Q: The target is the molybdopterin converting factor small subunit from Nocardia.

Target sequence: MTVRFVLPPSWPTLVGADLSELSTQATTIGQALTWLVDQHPIFGERIFDGERLAPWTIVCLNNTHILDLDTPIPAGDHELQIIPALVGG

Starting antibody Fv, each chain numbered sequentially: VH: EVQLVQSGAEVKKPGESLRISCKGSGYFDDWDNTEWVRQMPGKGLEWMGDIDEDDSETTYSPSFQGHVTISADKSISTAYLQWSSLKASDTAMYYCARGMGELRQGLHYWGQGTLVTVSS VL: DIVMTQTPLSLPVTPGEPASISCKSSQSLFDSELGLNLLTWYLQKPGQSPQLLIYWDYILESGVPDRFSGSGSGTDFTLKISRVEAEDVGVYYCQNSLEDTLTFGQGTKLEIK

Predicted starting complex, target first:
């Protein structure tokens, strides 16, 4: 199960790196997100609130909003989109 | 888990007053408004207005300005929709709804609706 | 206020076939700060409260089947169902989520013919 990350446009600036080709092998959403945070620990507080998905960040498998880290990733290639939930006025 | 529970159906006569309620439970972001939506029999959804329960700031659709009053009691997590003098044309289903904070994702949570029937 | 115009108003479909619903706004719903179109789709099944299906133009709410999709550009938005099923029957509404006045489209009634 190959998962390609689609990250908020501001995140590459935070780490000063090109993040357009980040991908990993994962069987659950939580596994994929843990891998991403292991690569870039600064994203941890944006993605996780303790052991759970942070309420200020939307995680989508392909175009479907995911609520649960234990959600299995099916066979094939997928996108994991991370969208900031904070909407400035 | 977030739930919105509305008061029961009402049968009224023209000229009577009425207040219906929408009680929320579960965790709410204090930045969310409670929205009121009318659906006349066989018709579509019409946004009526909203209230910020924290400061009681209200916004009304121009079509409903002066016709209804929206209020809230934060201490019991309840919003209200009120008429001082009902008309037969107020016969409709009324929904309360809320979004998720400042996400501008639309209305995730809906009450079950309150049917108001106004007839002589 | 932003006017939301849906077409068609009535959509009879055969089960297993695709369906497409158009929604046009009188002003762009694009938010440049977010880089997103702030357009929401709802389904109201017979006898039920409305339920949110799609937000920000293309993101499916959790639990919505992936046969639903949304797309759009500025003022023109489309909801598609790749293969209509019986439980998809109801009235579909688009809504402006850009402004504080949350205007709805007129609704599109999807029926099995």
């Amino acid at each position: 199960m190959t998962v390609r990350f689609v990250l908020p446009p501001s995140w590459p600036t935070l780490v000063g790196a090109d993040l357009s080709e980040l991908s990993t092998q994962a069987t659950t959403i939580g596994q994929a997100l843990t891998w991403l945070v292991d690569q870039h620990p600064i994203f941890g507080e944006r993605i996780f609130d303790g052991e759970r998905l942070a309420p200020w960040t939307i995680v989508c498998l392909n175009n479907t909003h995911i609520l649960d880290l234990d959600t299995p990733i099916p066979a094939g290639d997928h996108e994991l989109q991370i969208i900031p939930a904070l909407v400035g006025g | 888990e977030v739930q919105l529970v509305q008061s029961g159906a009402e049968v009224k006569k023209p000229g009577e007053s009425l207040r219906i309620s929408c009680k929320g439970s579960g965790y709410f972001d204090d930045w969310d408004n409670t929205e009121w939506v009318r659906q006349m029999p066989g018709k579509g959804l019409e946004w009526m207005g909203d209230i910020d329960e924290d400061d009681s700031e209200t916004t009304y659709s121009p079509s409903f300005q002066g016709h209804v009053t929206i209020s809230a009691d934060k201490s019991i997590s309840t919003a209200y929709l009120q008429w001082s003098s009902l008309k037969a044309s107020d016969t409709a289903m009324y929904y309360c709804a809320r979004g998720m904070g400042e996400l501008r994702q639309g209305l995730h949570y809906w009450g079950q609706g309150t049917l108001v029937t106004v007839s002589s | 206020d932003i006017v939301m115009t849906q077409t068609p108003l009535s959509l009879p479909v055969t089960p297993g076939e695709p369906a497409s619903i158009s929604c046009k706004s009188s002003q762009s719903l694009f938010d440049s700060e977010l880089g997103l179109n702030l357009l929401t789709w709802y389904l109201q099944k017979p006898g039920q409260s409305p339920q949110l299906l799609i937000y920000w133009d293309y993101i499916l709410e959790s639990g919505v089947p992936d046969r639903f999709s949304g797309s759009g550009s500025g003022t023109d938005f489309t909801l598609k169902i790749s293969r209509v099923e019986a439980e998809d029957v109801g009235v579909y509404y688009c809504q402006n989520s850009l402004e504080d006045t949350l205007t709805f489209g007129q609704g599109t009634k999807l029926e099995i013919k």

All structures and outcomes here are computed, and none has been confirmed by experiment.

Is light Y58Q, in CDR-L2, predicted to bind worse than the start?

A: The starting design has no reliable pose, so Tyr58 has no assignable partners. Yes, the mutant is predicted to bind worse. Its placement is also uncertain, so contacts cannot explain the loss.

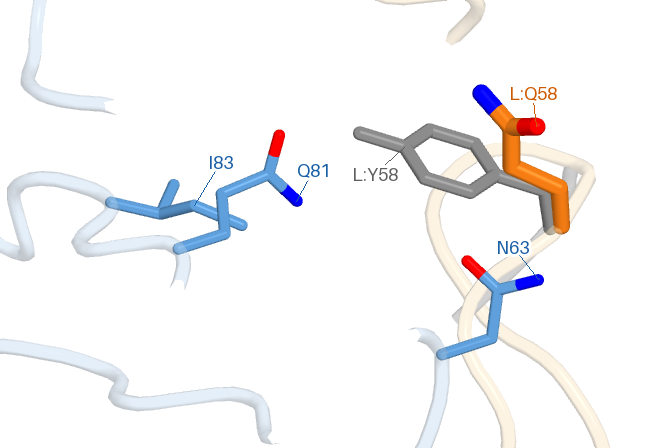
Light Y58Q with target Asn63, Gln81 and Ile83; close-ups show the old side chain in gray, the new in orange and target residues in blue. In every panel, a dashed line is a polar contact in that particular model; only those that persist from model to model count as bonds in the text.

Q: Does light Y58A, at the same tyrosine, leave binding intact?

A: No, it impairs predicted binding, again without a dependable pose. Both glutamine and alanine give up the aromatic ring, which hints that the ring is useful.

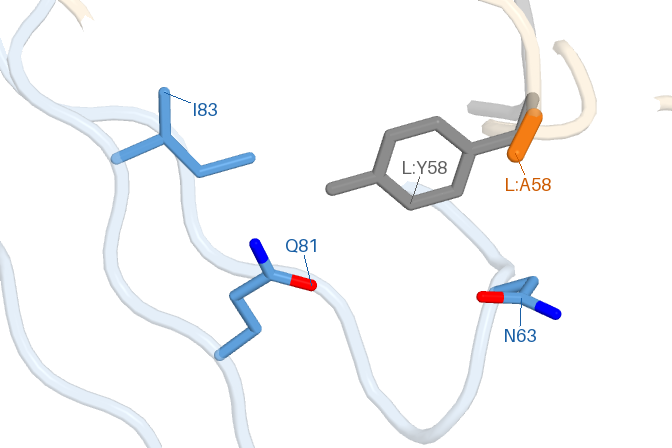
Light Y58A with target Asn63, Gln81 and Ile83.

Q: Heavy Glu57, in CDR-H2, has no known partner either. Does E57D improve binding?

A: No, predicted binding is on a par with the start. The replacement shortens the side chain but keeps its charge, and the pose stays unresolved. It is not kept.

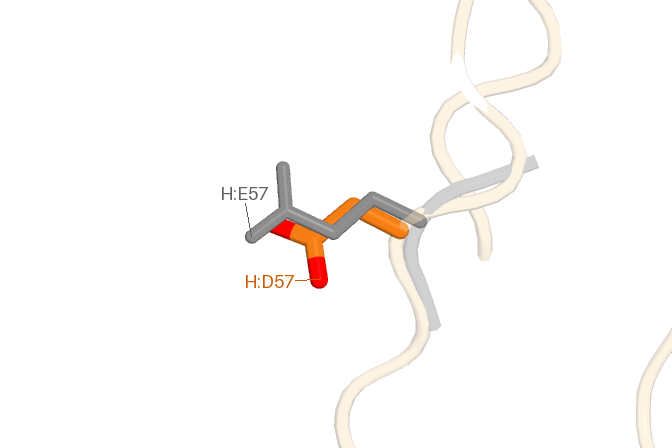
Heavy E57D, with the old binder laid onto the new pose and no target residue near enough to draw.

Q: Characterise the outcome of light Y58T+I59V, at CDR-L2 neighbours whose contacts are still undefined.

A: Predicted binding is impaired. Both side chains become smaller, but the pose is uncertain and their effects cannot be separated.

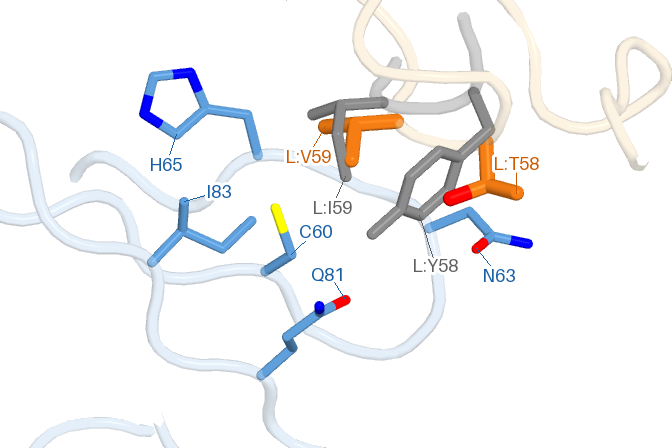
Light Y58T+I59V with target Cys60, Asn63, His65, Gln81 and Ile83.

Q: Is the design a worse binder after heavy E102D + light Y55H, in CDR-H3 and the framework respectively?

A: Neither old residue has established contacts. Yes, it is predicted to bind worse. No trustworthy pose emerges to show which replacement is responsible, and the start remains the best design so far.

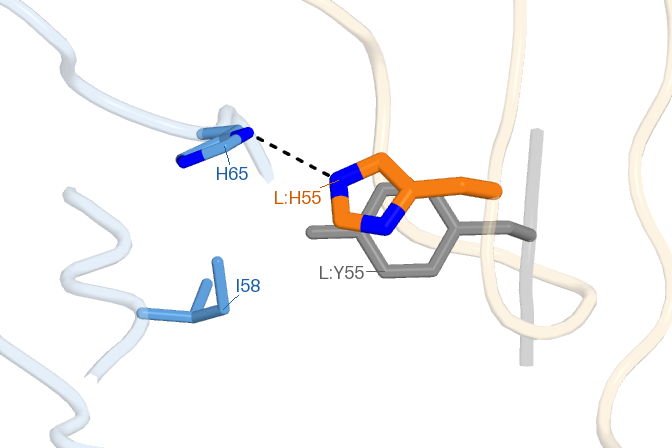
Light Y55H with target Ile58 and His65.

Q: Does light L60R, at a CDR-L2 leucine with no assigned contacts, leave binding intact?

A: Yes, and it improves predicted binding, so it is carried forward. A credible pose now appears. Arg60 hydrogen-bonds to the backbone of target Asn62, and both packs against and hydrogen-bonds to target Thr64. Its own backbone pairs with those of target Asn63 and His65.

Arginine is long and rich in hydrogen-bond donors, so it probably suits this polar loop better than leucine. Backbone pairing needs no particular side chain, but arginine may help hold it in register.

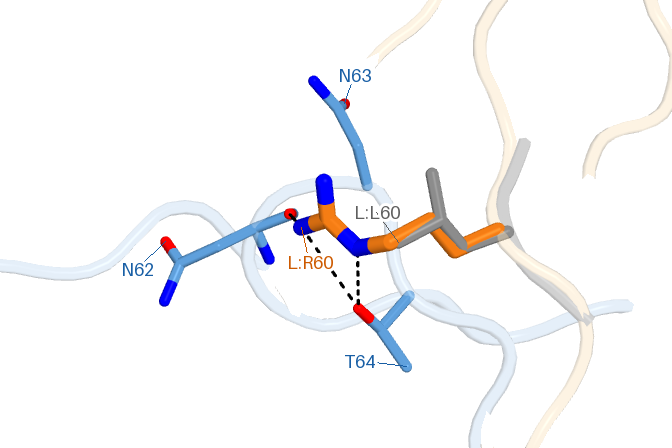
Light L60R with target Asn62, Asn63 and Thr64.

Q: In this pose, light Leu34 of CDR-L1 rests against target Leu86, while light Tyr58 packs against target Asn63 and hydrogen-bonds to Gln81. Does light L34M+Y58R improve on the best design so far?

A: No, predicted binding declines sharply, and the pose becomes unreliable. Losing the ring at 58 would fit the earlier mutants, though the more flexible methionine may also contribute.

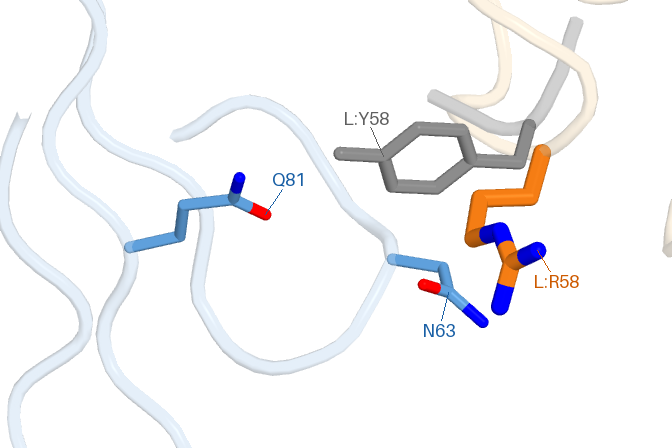
Light Y58R with target Asn63 and Gln81.

Q: Characterise the outcome of light Y58W, replacing that same tyrosine beside target Asn63 and Gln81.

A: Predicted binding improves, and the replacement is kept. Trp58 gives up the hydrogen bond but packs against target Asn63, Gln81 and Ile83. A broad aromatic face seems to matter more than that bond, consistent with the decline in every mutant carrying a non-aromatic residue here.

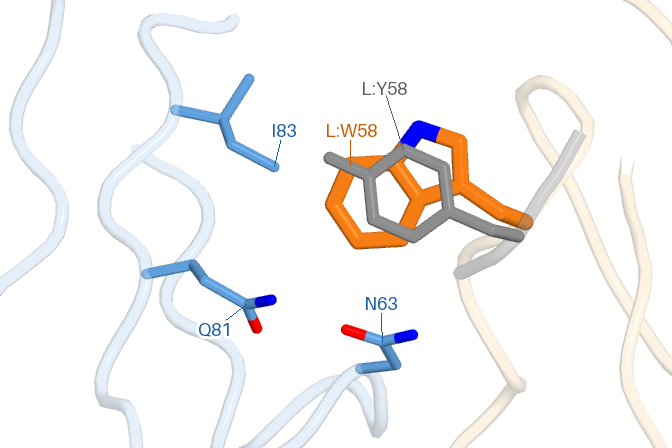
Light Y58W with target Asn63, Gln81 and Ile83.

Q: Light Gly35 has no lasting target contact, and light Glu61 only grazes target Thr64 and His65. Is the design a worse binder after G35E+E61L?

A: No, it is predicted to bind better, and both replacements are carried forward. Glu35 brushes target Pro9, and Leu61 brushes target Thr64. Such faint contacts do not explain the gain, and neither replacement can be credited alone.

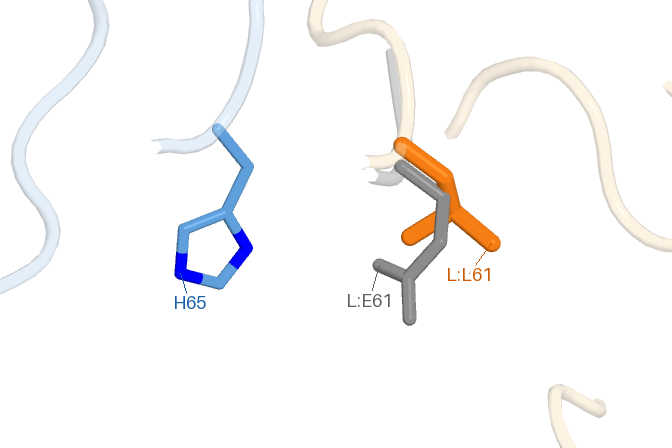
Light E61L with target His65.

Q: Heavy Met100, in CDR-H3, makes no steady contact, while light Arg60 bonds along the target loop from Asn62 to His65. Does heavy M100Q + light R60Q leave binding intact?

A: No, it severely impairs predicted binding, and the pose is no longer dependable. Glutamine can donate hydrogen bonds but lacks arginine's reach and charge. That is the likelier cause, although the heavy replacement could disturb its own loop.

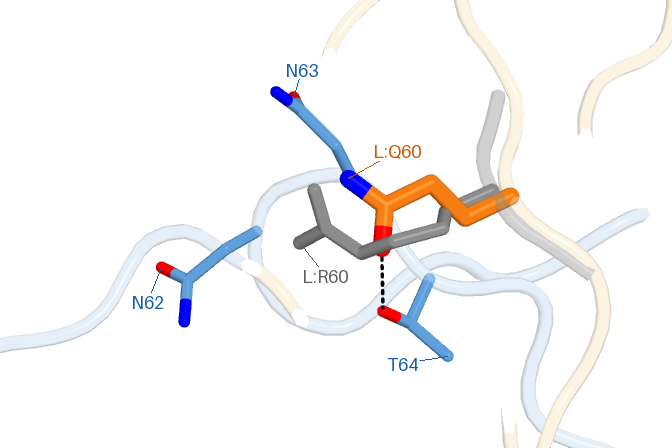
Light R60Q with target Asn62, Asn63 and Thr64.

Q: Light Tyr55 hydrogen-bonds to target His65, and light Ile59 nestles against target Cys60, His65 and Ile83. Does Y55S+I59F improve binding?

A: No, predicted binding falls far below the best design so far, with no convincing pose. Serine may be too short to reach the histidine, and phenylalanine may crowd the isoleucine's space. Either could account for it.

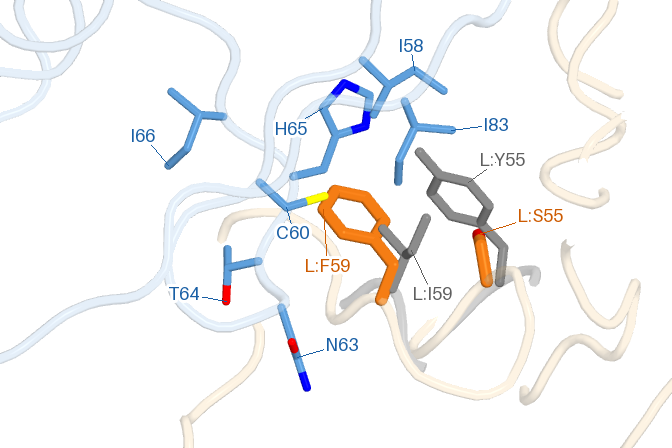
Light Y55S+I59F laid onto the earlier design's pose, with target residues including Ile58, Cys60, His65 and Ile83.

Q: Heavy Gln105, in CDR-H3, lightly touches target Ile58, as light Glu35 does target Pro9. Characterise the outcome of heavy Q105V + light E35L.

A: Predicted binding is greatly impaired. Val105 has no steady contact, and Leu35 still just reaches target Pro9. These small differences do not account for so large a drop. Both replacements put hydrophobic groups at the edge of the interface, where polar ones may be better suited.

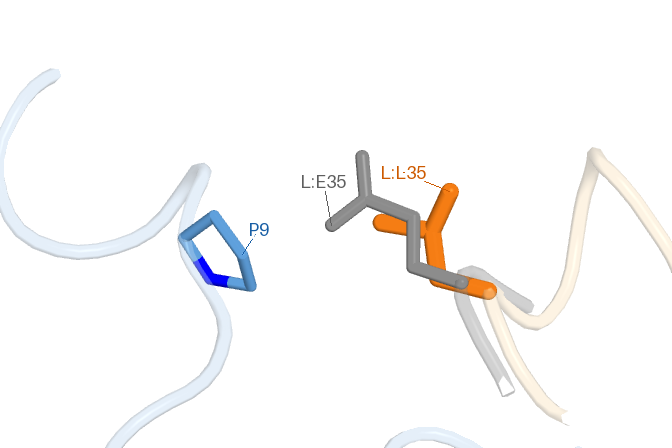
Light E35L with target Pro9.

Q: Heavy Glu102 has no persistent target contact. Is the design a worse binder after E102G?

A: No, it is predicted to bind about the same. Gly102 makes no steady contact either, suggesting the side chain is dispensable. The mutant is set aside.

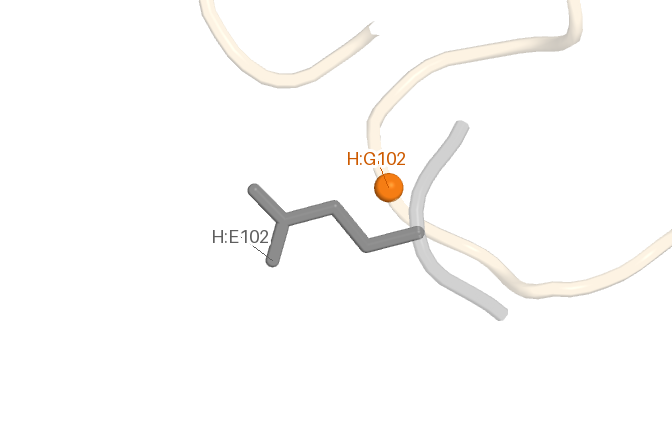
Heavy E102G, with no target residue near enough to draw.

Q: Does heavy E102G + light L36Q leave binding intact, given that Glu102 lacks a partner and Leu36, in CDR-L1, just grazes target Ile83?

A: Yes, and it improves predicted binding, so both are kept. Gly102 still has no steady contact, Gln36 still grazes target Ile83, and light Ile59 stops packing against that residue. The contacts offer no explanation. Since E102G alone makes little difference, the gain presumably comes from L36Q or from the combination.

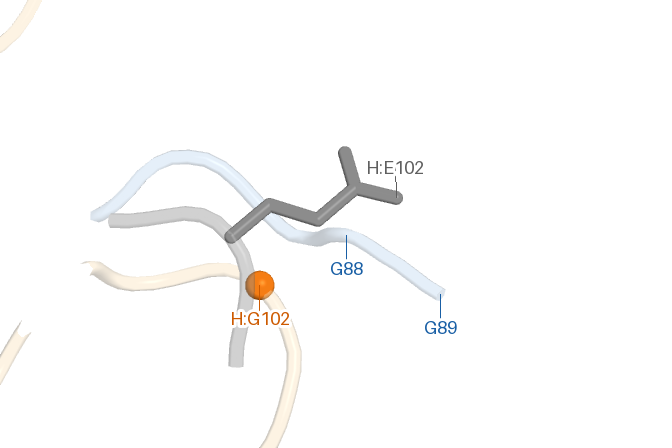
Heavy E102G with target Gly88 and Gly89.

Q: Light Tyr55 now packs against target Ile58 and His65 and hydrogen-bonds to the latter. Does Y55D improve binding?

A: No, predicted binding declines, and the replacement is dropped. Asp55 holds no steady contact, and the pose shifts. Heavy Met100 gains packing against target His65 and Leu67, and heavy Leu103 trades its packing on target Ala85 for a backbone hydrogen bond. Light Arg60 loses its bond to the target's Asn62 backbone and its packing on Thr64.

Tyrosine probably supplies both reach and packing surface, which would also fit the paired mutants with histidine or serine here.

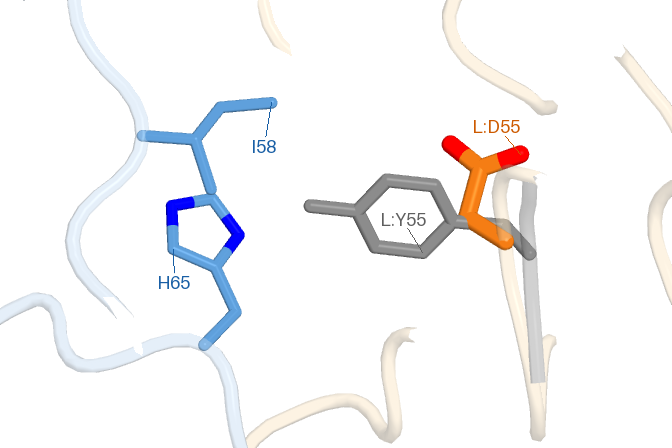
Light Y55D with target Ile58 and His65.

Q: Which design is best overall?

A: The one carrying heavy E102G and light G35E+L36Q+Y58W+L60R+E61L. It is predicted to bind far better than the start, with a confidently modelled interface.

Final sequence: VH: EVQLVQSGAEVKKPGESLRISCKGSGYFDDWDNTEWVRQMPGKGLEWMGDIDEDDSETTYSPSFQGHVTISADKSISTAYLQWSSLKASDTAMYYCARGMGGLRQGLHYWGQGTLVTVSS VL: DIVMTQTPLSLPVTPGEPASISCKSSQSLFDSELEQNLLTWYLQKPGQSPQLLIYWDWIRLSGVPDRFSGSGSGTDFTLKISRVEAEDVGVYYCQNSLEDTLTFGQGTKLEIK

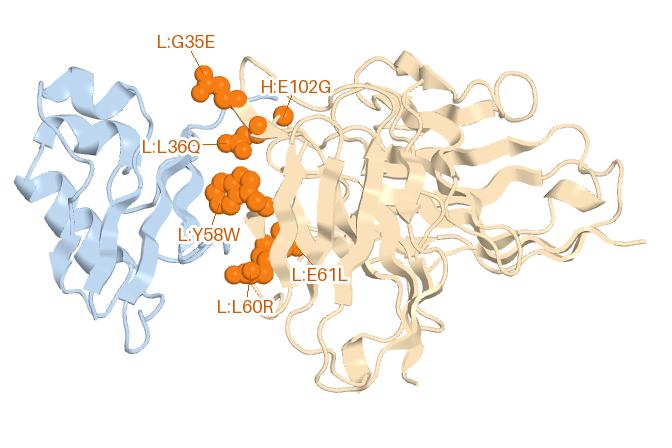
The final complex, with the target in pale blue, the binder in pale orange and side chains that differ from the start as orange spheres.

Q: What does this target want from a binder?

A: The predictions favor an interface built around CDR-L2. They favor arginine at light 60, bonding along the target loop from Asn62 to His65, and a large aromatic at light 58, preferably tryptophan, covering target Asn63, Gln81 and Ile83. Tyrosine at light 55 serves target Ile58 and His65, and isoleucine at light 59 fits against target Cys60 and His65.

Further packing comes from light Trp56 on target Ile58, light Ser62 on target Leu67 and heavy Leu103 on target Ala85, though none of these is varied.

The predictions argue against non-aromatic residues at light 58 and against shortening light 55. With less certainty, because the evidence comes from paired replacements, they also disfavor giving up light Arg60, resizing light Ile59, and making heavy 105 and light 35 hydrophobic.